# Substitutions in a minibinder against a blue copper domain protein

The target was a blue (type 1) copper domain-containing protein from unclassified Gemmatimonadota.

Target sequence: MPLHLKRFAPWFHGAGRTSVPPAAVAGVAADVRMAIYKFGTDSVTIAAGQAVRWINDDPVEHTVTFDGTEGGSPVLPHNGTFIHRFDKPGRYTYHCTPHPFMKGVVIVK

Starting minibinder sequence: GIIRLELDGVVIEVEDEEARRNAKRYAREVLRLVRSDPKYRRKIPENAEVRLMIFRSDDGRLVVELMVRERGIWVAVLIAEEENGRFKPRIDAR

Backbone model:
Amino acid sequence: MPLHLKRFAPWFHGAGRTSVPPAAVAGVAADVRMAIYKFGTDSVTIAAGQAVRWINDDPVEHTVTFDGTEGGSPVLPHNGTFIHRFDKPGRYTYHCTPHPFMKGVVIVK
Amino acid sequence: GIIRLELDGVVIEVEDEEARRNAKRYAREVLRLVRSDPKYRRKIPENAEVRLMIFRSDDGRLVVELMVRERGIWVAVLIAEEENGRFKPRIDAR
Repeated sequence: MPLHLKRFAPWFHGAGRTSVPPAAVAGVAADVRMAIYKFGTDSVTIAAGQAVRWINDDPVEHTVTFDGTEGGSPVLPHNGTFIHRFDKPGRYTYHCTPHPFMKGVVIVK
Repeated sequence: GIIRLELDGVVIEVEDEEARRNAKRYAREVLRLVRSDPKYRRKIPENAEVRLMIFRSDDGRLVVELMVRERGIWVAVLIAEEENGRFKPRIDAR
């Protein structure tokens, strides 16, 4: 990570303070970081059969809770991760259960 | 580490070591803020379990998250940040 991104981006130190990204996982097409009570990329687009990985950079607990029937993650502690594969095209909205104002969408083509 | 404290039946969890010394004072201030404003007070049922989480953001400001227990789940009512010696709401829940 370039030094100027680490030191001069206020949320980057709290959100991006993991010194090593989680190991790459085959089939994961996007990472979504949960930081500052937000999904960092609140809309991601992937192909059917690909997965999204969520990473909790906040010191508080978060979830990825799908608004439909997909279920969701367990409670994710700081540095916790959740991976979900999407097999069908569609629009999949989700939120954080403890923080319902945190919202996101996965668009699967 | 998180240190757990209690103030008048309210659980306080503190992630920041420097904040531990003043955690009860920060908690009283945020509880007073919530109880004095009908917008937040109506979100805290009379008998609700309340929990506060105190941590420091990466720009050095203290953050207090106030949660209530609803149907077995902790749900945030208020997130407040310290600014100029006072906690101010940083509300994204509306």

All structures and effects on binding described here were predicted by computation, and none was measured.

## Trial 1: V75M and I79R

V75M and I79R in the binder, compared with the starting design, produced looser predicted binding. Both sites lay on strand 5, where V75 had rested against target P100 and I79 against target Y37 and F101. The variant could not be placed reliably on the target. A charged arginine may have suited the aromatic pair poorly, although this trial did not separate the two substitutions. The starting sequence remained the working design.

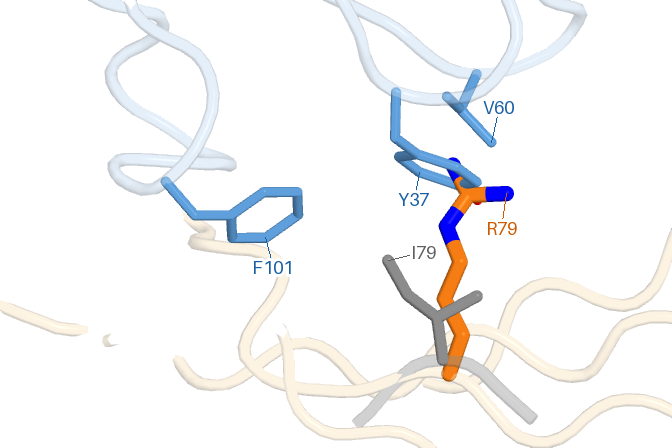
Binder I79R near target Y37, V60 and F101, with the variant laid onto the earlier pose (old side chain gray, new side chain orange, target residues blue). Only one of the repeated predictions is pictured each time, with dashes for its possible hydrogen bonds; some don't hold up in repeat predictions, and the text doesn't count them.

## Trial 2: V75M

Predicted binding under V75M alone was greatly improved. Whereas valine had met target P100, methionine lay against T97 and P98. The pose shifted, bringing binder M53 against target V60 and giving binder E65 a hydrogen bond to target Y37. The longer, flexible side chain probably let the binder settle more closely onto the target loops. This also implicated I79R in the preceding loss. V75M entered the working design.

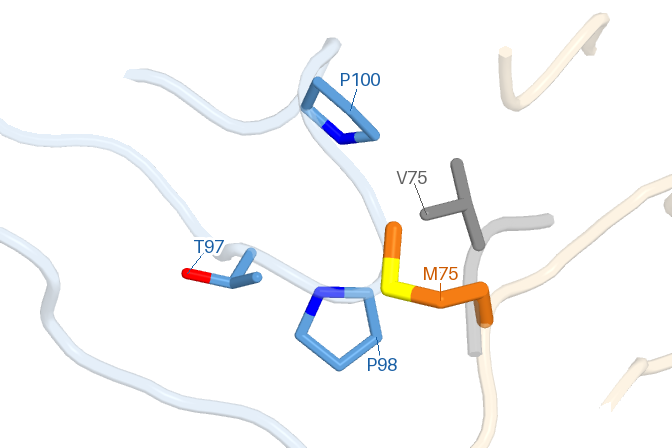
Binder V75M with target T97, P98 and P100.

## Trial 3: R51Y and M53L

Versus the working design, the R51Y/M53L variant was predicted to be much the weaker binder. On strand 3, R51 had grazed target E61, and M53 had covered target V60. No dependable pose emerged for the variant. Tyrosine removed a positive charge near an acidic residue, and leucine replaced a flexible chain with a shorter, branched one. Either could have been responsible, and neither was kept.

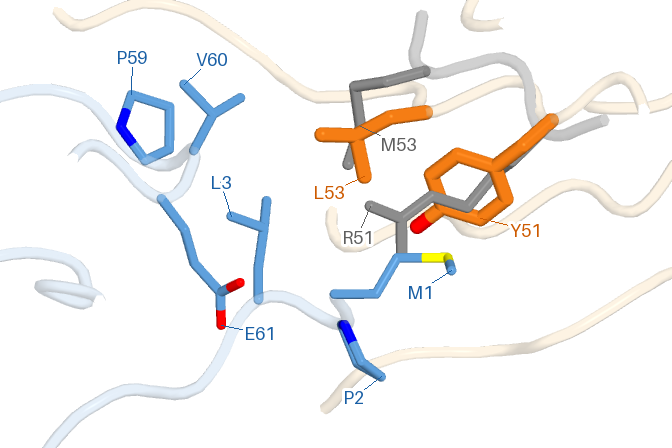
Binder M53L and R51Y with target residues including P59, V60 and E61.

## Trial 4: F55Y

F55Y in the binder gave far looser predicted binding than the working design. F55, on strand 3, had sat against target Y37 and P59, and with tyrosine the binding mode became uncertain. Since the residues differ only by a hydroxyl, the site may have lacked either room or a hydrogen-bonding partner for that group. Phenylalanine was retained.

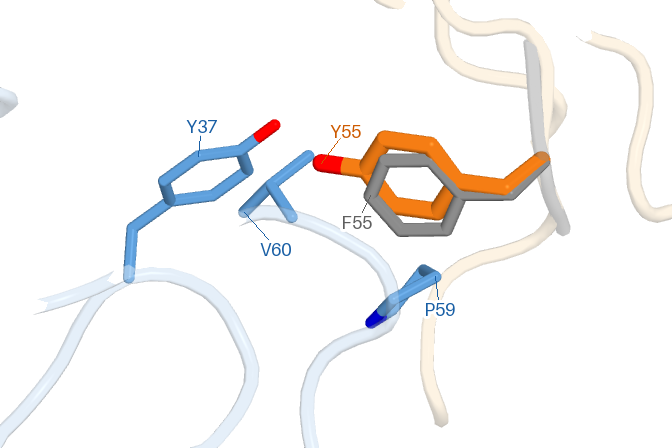
Binder F55Y near target Y37, P59 and V60, with the variant laid onto the earlier pose.

## Trial 5: D58E and I73A

Computed binding under D58E and I73A was severely impaired. Binder loop residue D58 had contacted target I36, and I73 on strand 5 had leaned on target P98. The variant had no well-defined placement. Glutamate preserved the charge at 58, whereas alanine removed most of a nonpolar side chain, making I73A the more plausible, though unproven, cause. Both were discarded.

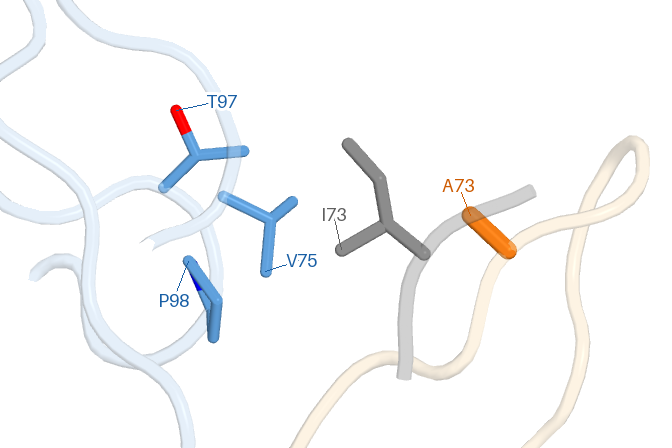
Binder I73A near target V75, T97 and P98, with the variant laid onto the earlier pose.

## Trial 6: I73E

The I73E variant was expected to bind far more weakly than the working design. Isoleucine's contact with target P98 gave way to a glancing one between glutamate and T97. The pose moved, and binder M75 also lost P98. Together with the alanine variant, this suggested that position 73 needed nonpolar bulk to hold strand 5 against this loop. Isoleucine stayed.

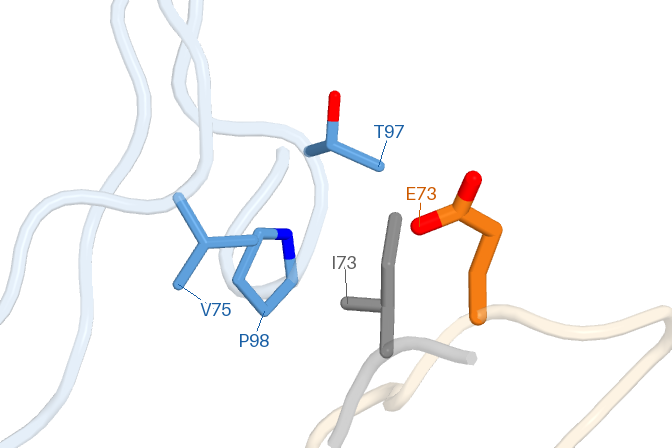
Binder I73E with target V75, T97 and P98.

## Trial 7: L62I and I91Y

L62I and I91Y in the binder produced tighter predicted binding than the working design. Position 62, on strand 4, made no persistent target contact with either side chain. At loop position 91, isoleucine had reached only target F101, while tyrosine engaged both Y37 and F101. A broad ring spanning two aromatic residues offered a likely explanation, although an indirect effect of L62I was not excluded. Both were carried forward.

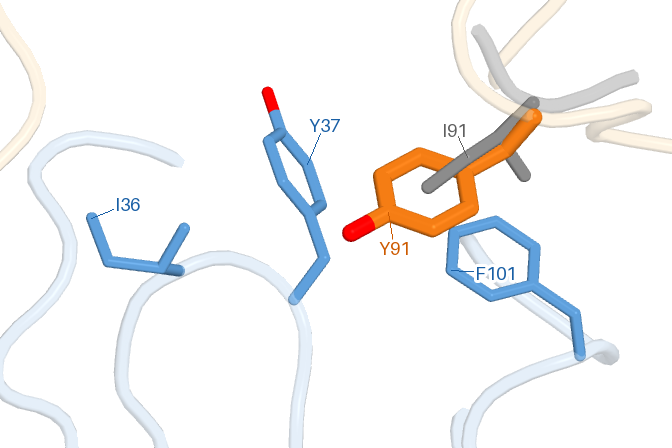
Binder I91Y with target I36, Y37 and F101, the old binder laid onto the new pose.

## Trial 8: M75R and Y91R

Predicted binding under M75R and Y91R was strongly impaired. M75 had lain against target T97 and P98, and Y91 against target Y37 and F101. The binder adopted a different pose, in which R75 only brushed target P59 and R91 had no lasting partner. Charged groups probably suited these largely nonpolar surfaces poorly, but their separate effects were unresolved. The working design was unchanged.

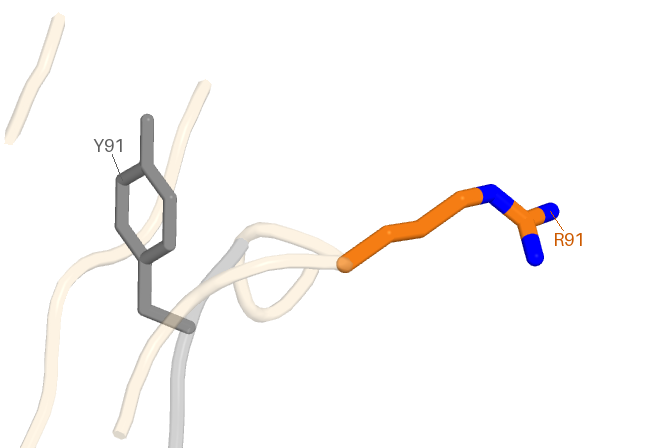
Binder Y91R, with the old binder laid onto the new pose and no target residue close enough to be drawn.

## Trial 9: E65L and D92E

Versus the working design, the E65L/D92E variant was a much weaker binder in the predictions. E65, on strand 4, had both nestled against and hydrogen-bonded to target Y37 and H99, while loop residue D92 had only skimmed target F101. No reliable complex was obtained. Leucine cannot form those hydrogen bonds, so E65L seemed more likely to be responsible than the conservative D92E. Neither was adopted.

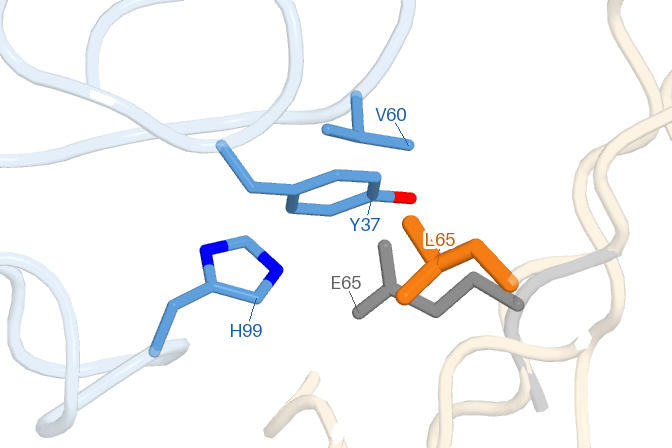
Binder E65L near target Y37, V60 and H99, with the variant laid onto the earlier pose.

## Trial 10: Y91I

Y91I in the binder loosened predicted binding relative to the working design. Tyrosine's contacts with target Y37 and F101 disappeared, the pose shifted, and isoleucine found no stable contact. Because L62I was still present, this reversal supported tyrosine as a source of the gain in trial 7. Y91 was retained.

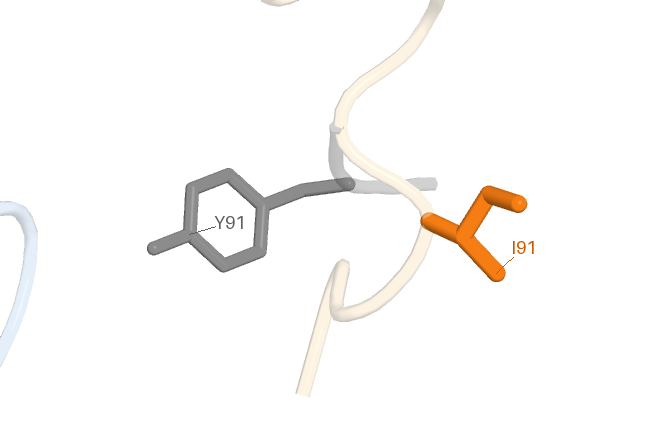
Binder Y91I, with the old binder laid onto the new pose and no target residue within drawing range.

## Trial 11: E15Y

Modelled binding under E15Y was impaired. Binder loop residue E15 had rested on target P59, whereas tyrosine made only slight contact with target W11. In the shifted pose, binder R51 gained a salt bridge to target E61 and binder F55 reached target W11 and V60, but binder M53 lost P59. The new interactions apparently did not compensate for reduced coverage of that proline. E15 was kept.

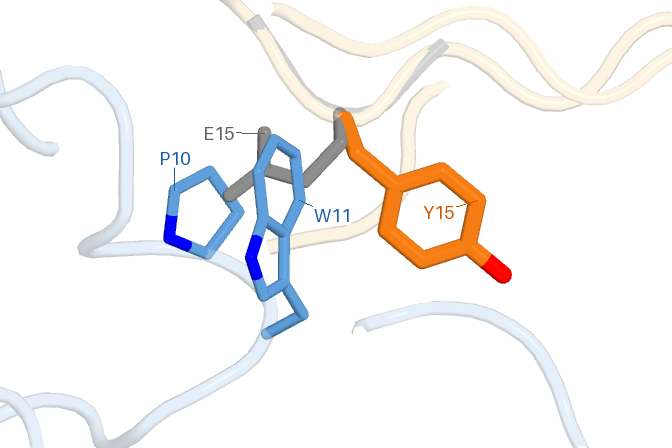
Binder E15Y with target P10 and W11, the old binder laid onto the new pose.

## Trial 12: Y91S and A93V

Versus the working design, the Y91S/A93V variant was predicted to be the weaker binder. Serine kept neither of Y91's contacts with target Y37 and F101. In the same binder loop, A93 had lightly touched target P98, P100 and F101, and valine pressed more firmly on F101 alone. Binder M53 again lost target P59. The firmer contact at 93 seemed insufficient to offset these losses, and the pair was dropped.

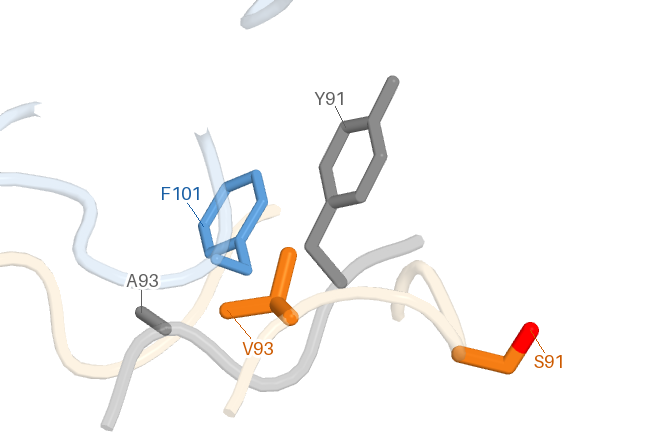
Binder Y91S and A93V with target F101, the old binder laid onto the new pose.

## Trial 13: M53S and F55L

M53S and F55L in the binder produced much looser predicted binding than the working design. M53 had covered target P59 and V60, but serine scarcely reached V60. Leucine preserved F55's contacts with target Y37 and P59, although the pose shifted. Lost nonpolar bulk at 53 was the clearest difference, but the smaller residue at 55 may also have contributed. Neither was retained.

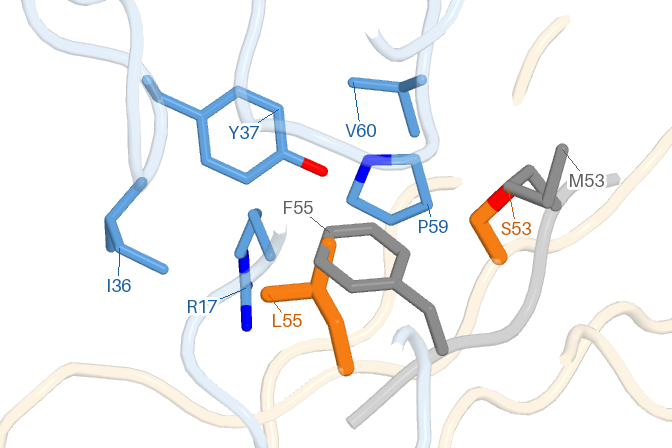
Binder F55L and M53S with target residues including Y37, P59 and V60.

## Trial 14: L52V and V63I

Predicted binding under L52V and V63I was improved. Position 52, on strand 3, had no consistent target contact before or after. Position 63, on strand 4, lay against target Y37 as both valine and isoleucine. The unchanged partners did not explain the gain, though isoleucine's extra carbon may have fitted Y37 more snugly, or V52 may have adjusted the binder's own packing. Both joined the working design.

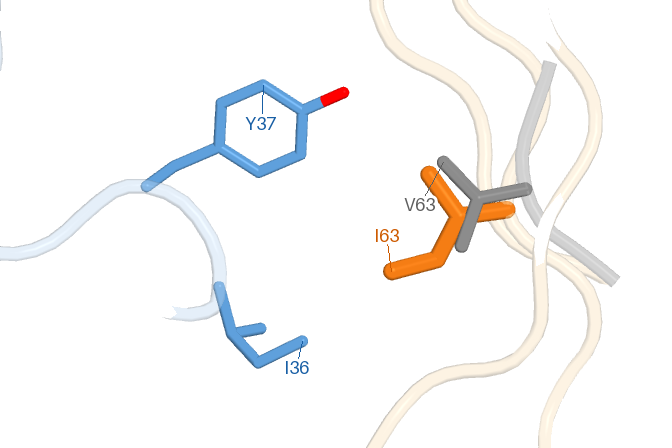
Binder V63I with target I36 and Y37.

## Trial 15: I63M and I79M

The I63M/I79M variant was computed to be a far weaker binder than the working design. I63 had contacted target Y37, and I79 had contacted both Y37 and F101. With the methionines, the pose could not be established. Both sites remained nonpolar, suggesting that shape mattered at one or both: β-branched residues favor strands and are less flexible than methionine. Both isoleucines stayed.

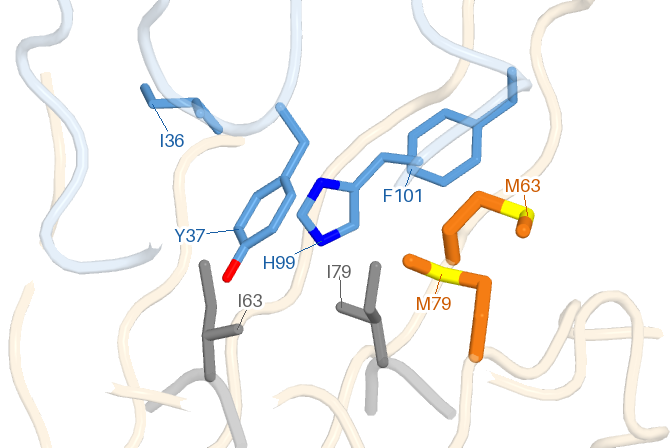
Binder I79M and I63M with target I36, Y37, H99 and F101.

## Trial 16: D58E and Y91A

D58E and Y91A in the binder produced predicted binding roughly equivalent to that of the working design. Alanine lost Y91's contacts with target Y37 and F101, but E58 met target I36 more fully than D58 had. Binder D92 also gained a salt bridge to target K38, and binder A93 settled against F101. These gains may have offset the missing ring. Tolerance of D58E here further implicated I73A in trial 5, albeit in a different background. The pair was not carried forward.

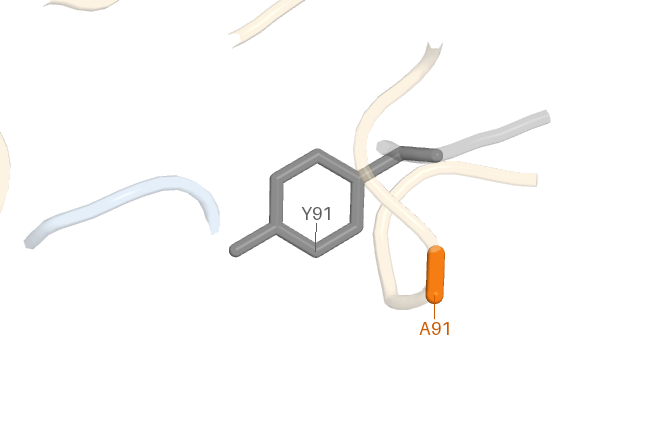
Binder Y91A, with the old binder laid onto the new pose and no target residue near enough to be shown.

## Final design and preferences of the target

The best design was that of trial 14, carrying L52V, L62I, V63I, V75M and I91Y. Its interface was modelled with confidence, and it was predicted to bind far better than the starting design.

Final sequence: GIIRLELDGVVIEVEDEEARRNAKRYAREVLRLVRSDPKYRRKIPENAEVRVMIFRSDDGRIIVELMVRERGIWMAVLIAEEENGRFKPRYDAR

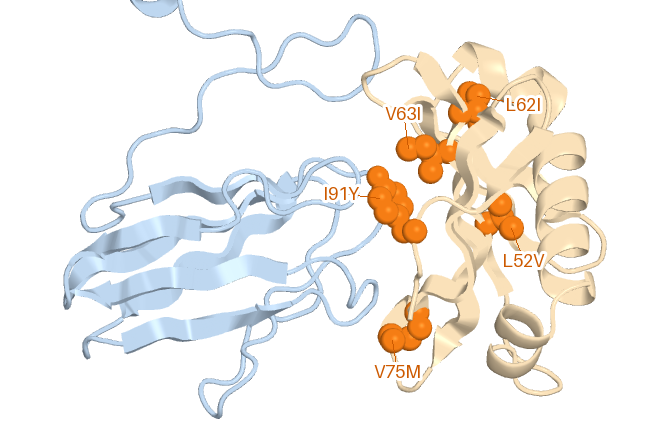
The whole final complex, with the target pale blue, the binder pale orange and the side chains that differ from the start as orange spheres.

The predictions favored a largely nonpolar binder face across the target loops. Around target Y37 and F101, they favored β-branched residues at binder positions 63 and 79. Tyrosine at 91 outperformed isoleucine, although it was dispensable in one variant that gained other contacts. Target P59 and V60 were best covered by binder M53, with F55 bridging P59 and Y37 and E15 also resting on P59. Binder M75 suited target T97 and P98, supported by nonpolar bulk from I73, which finally lay against the target's V75.

Polar interactions were localized. Binder E65 hydrogen-bonded to target Y37 and H99, and the backbone of binder A76 bonded to that of target P98, so an acceptor at 65 and this alignment of strand 5 appeared worth preserving.

The predictions disfavored tyrosine at binder positions 15 and 55, and glutamate at 73. On the less direct evidence of paired substitutions, they also argued against arginine at 75, 79 or 91, small residues at 53 or 73, leucine at 65, and methionine at 63 and 79 together.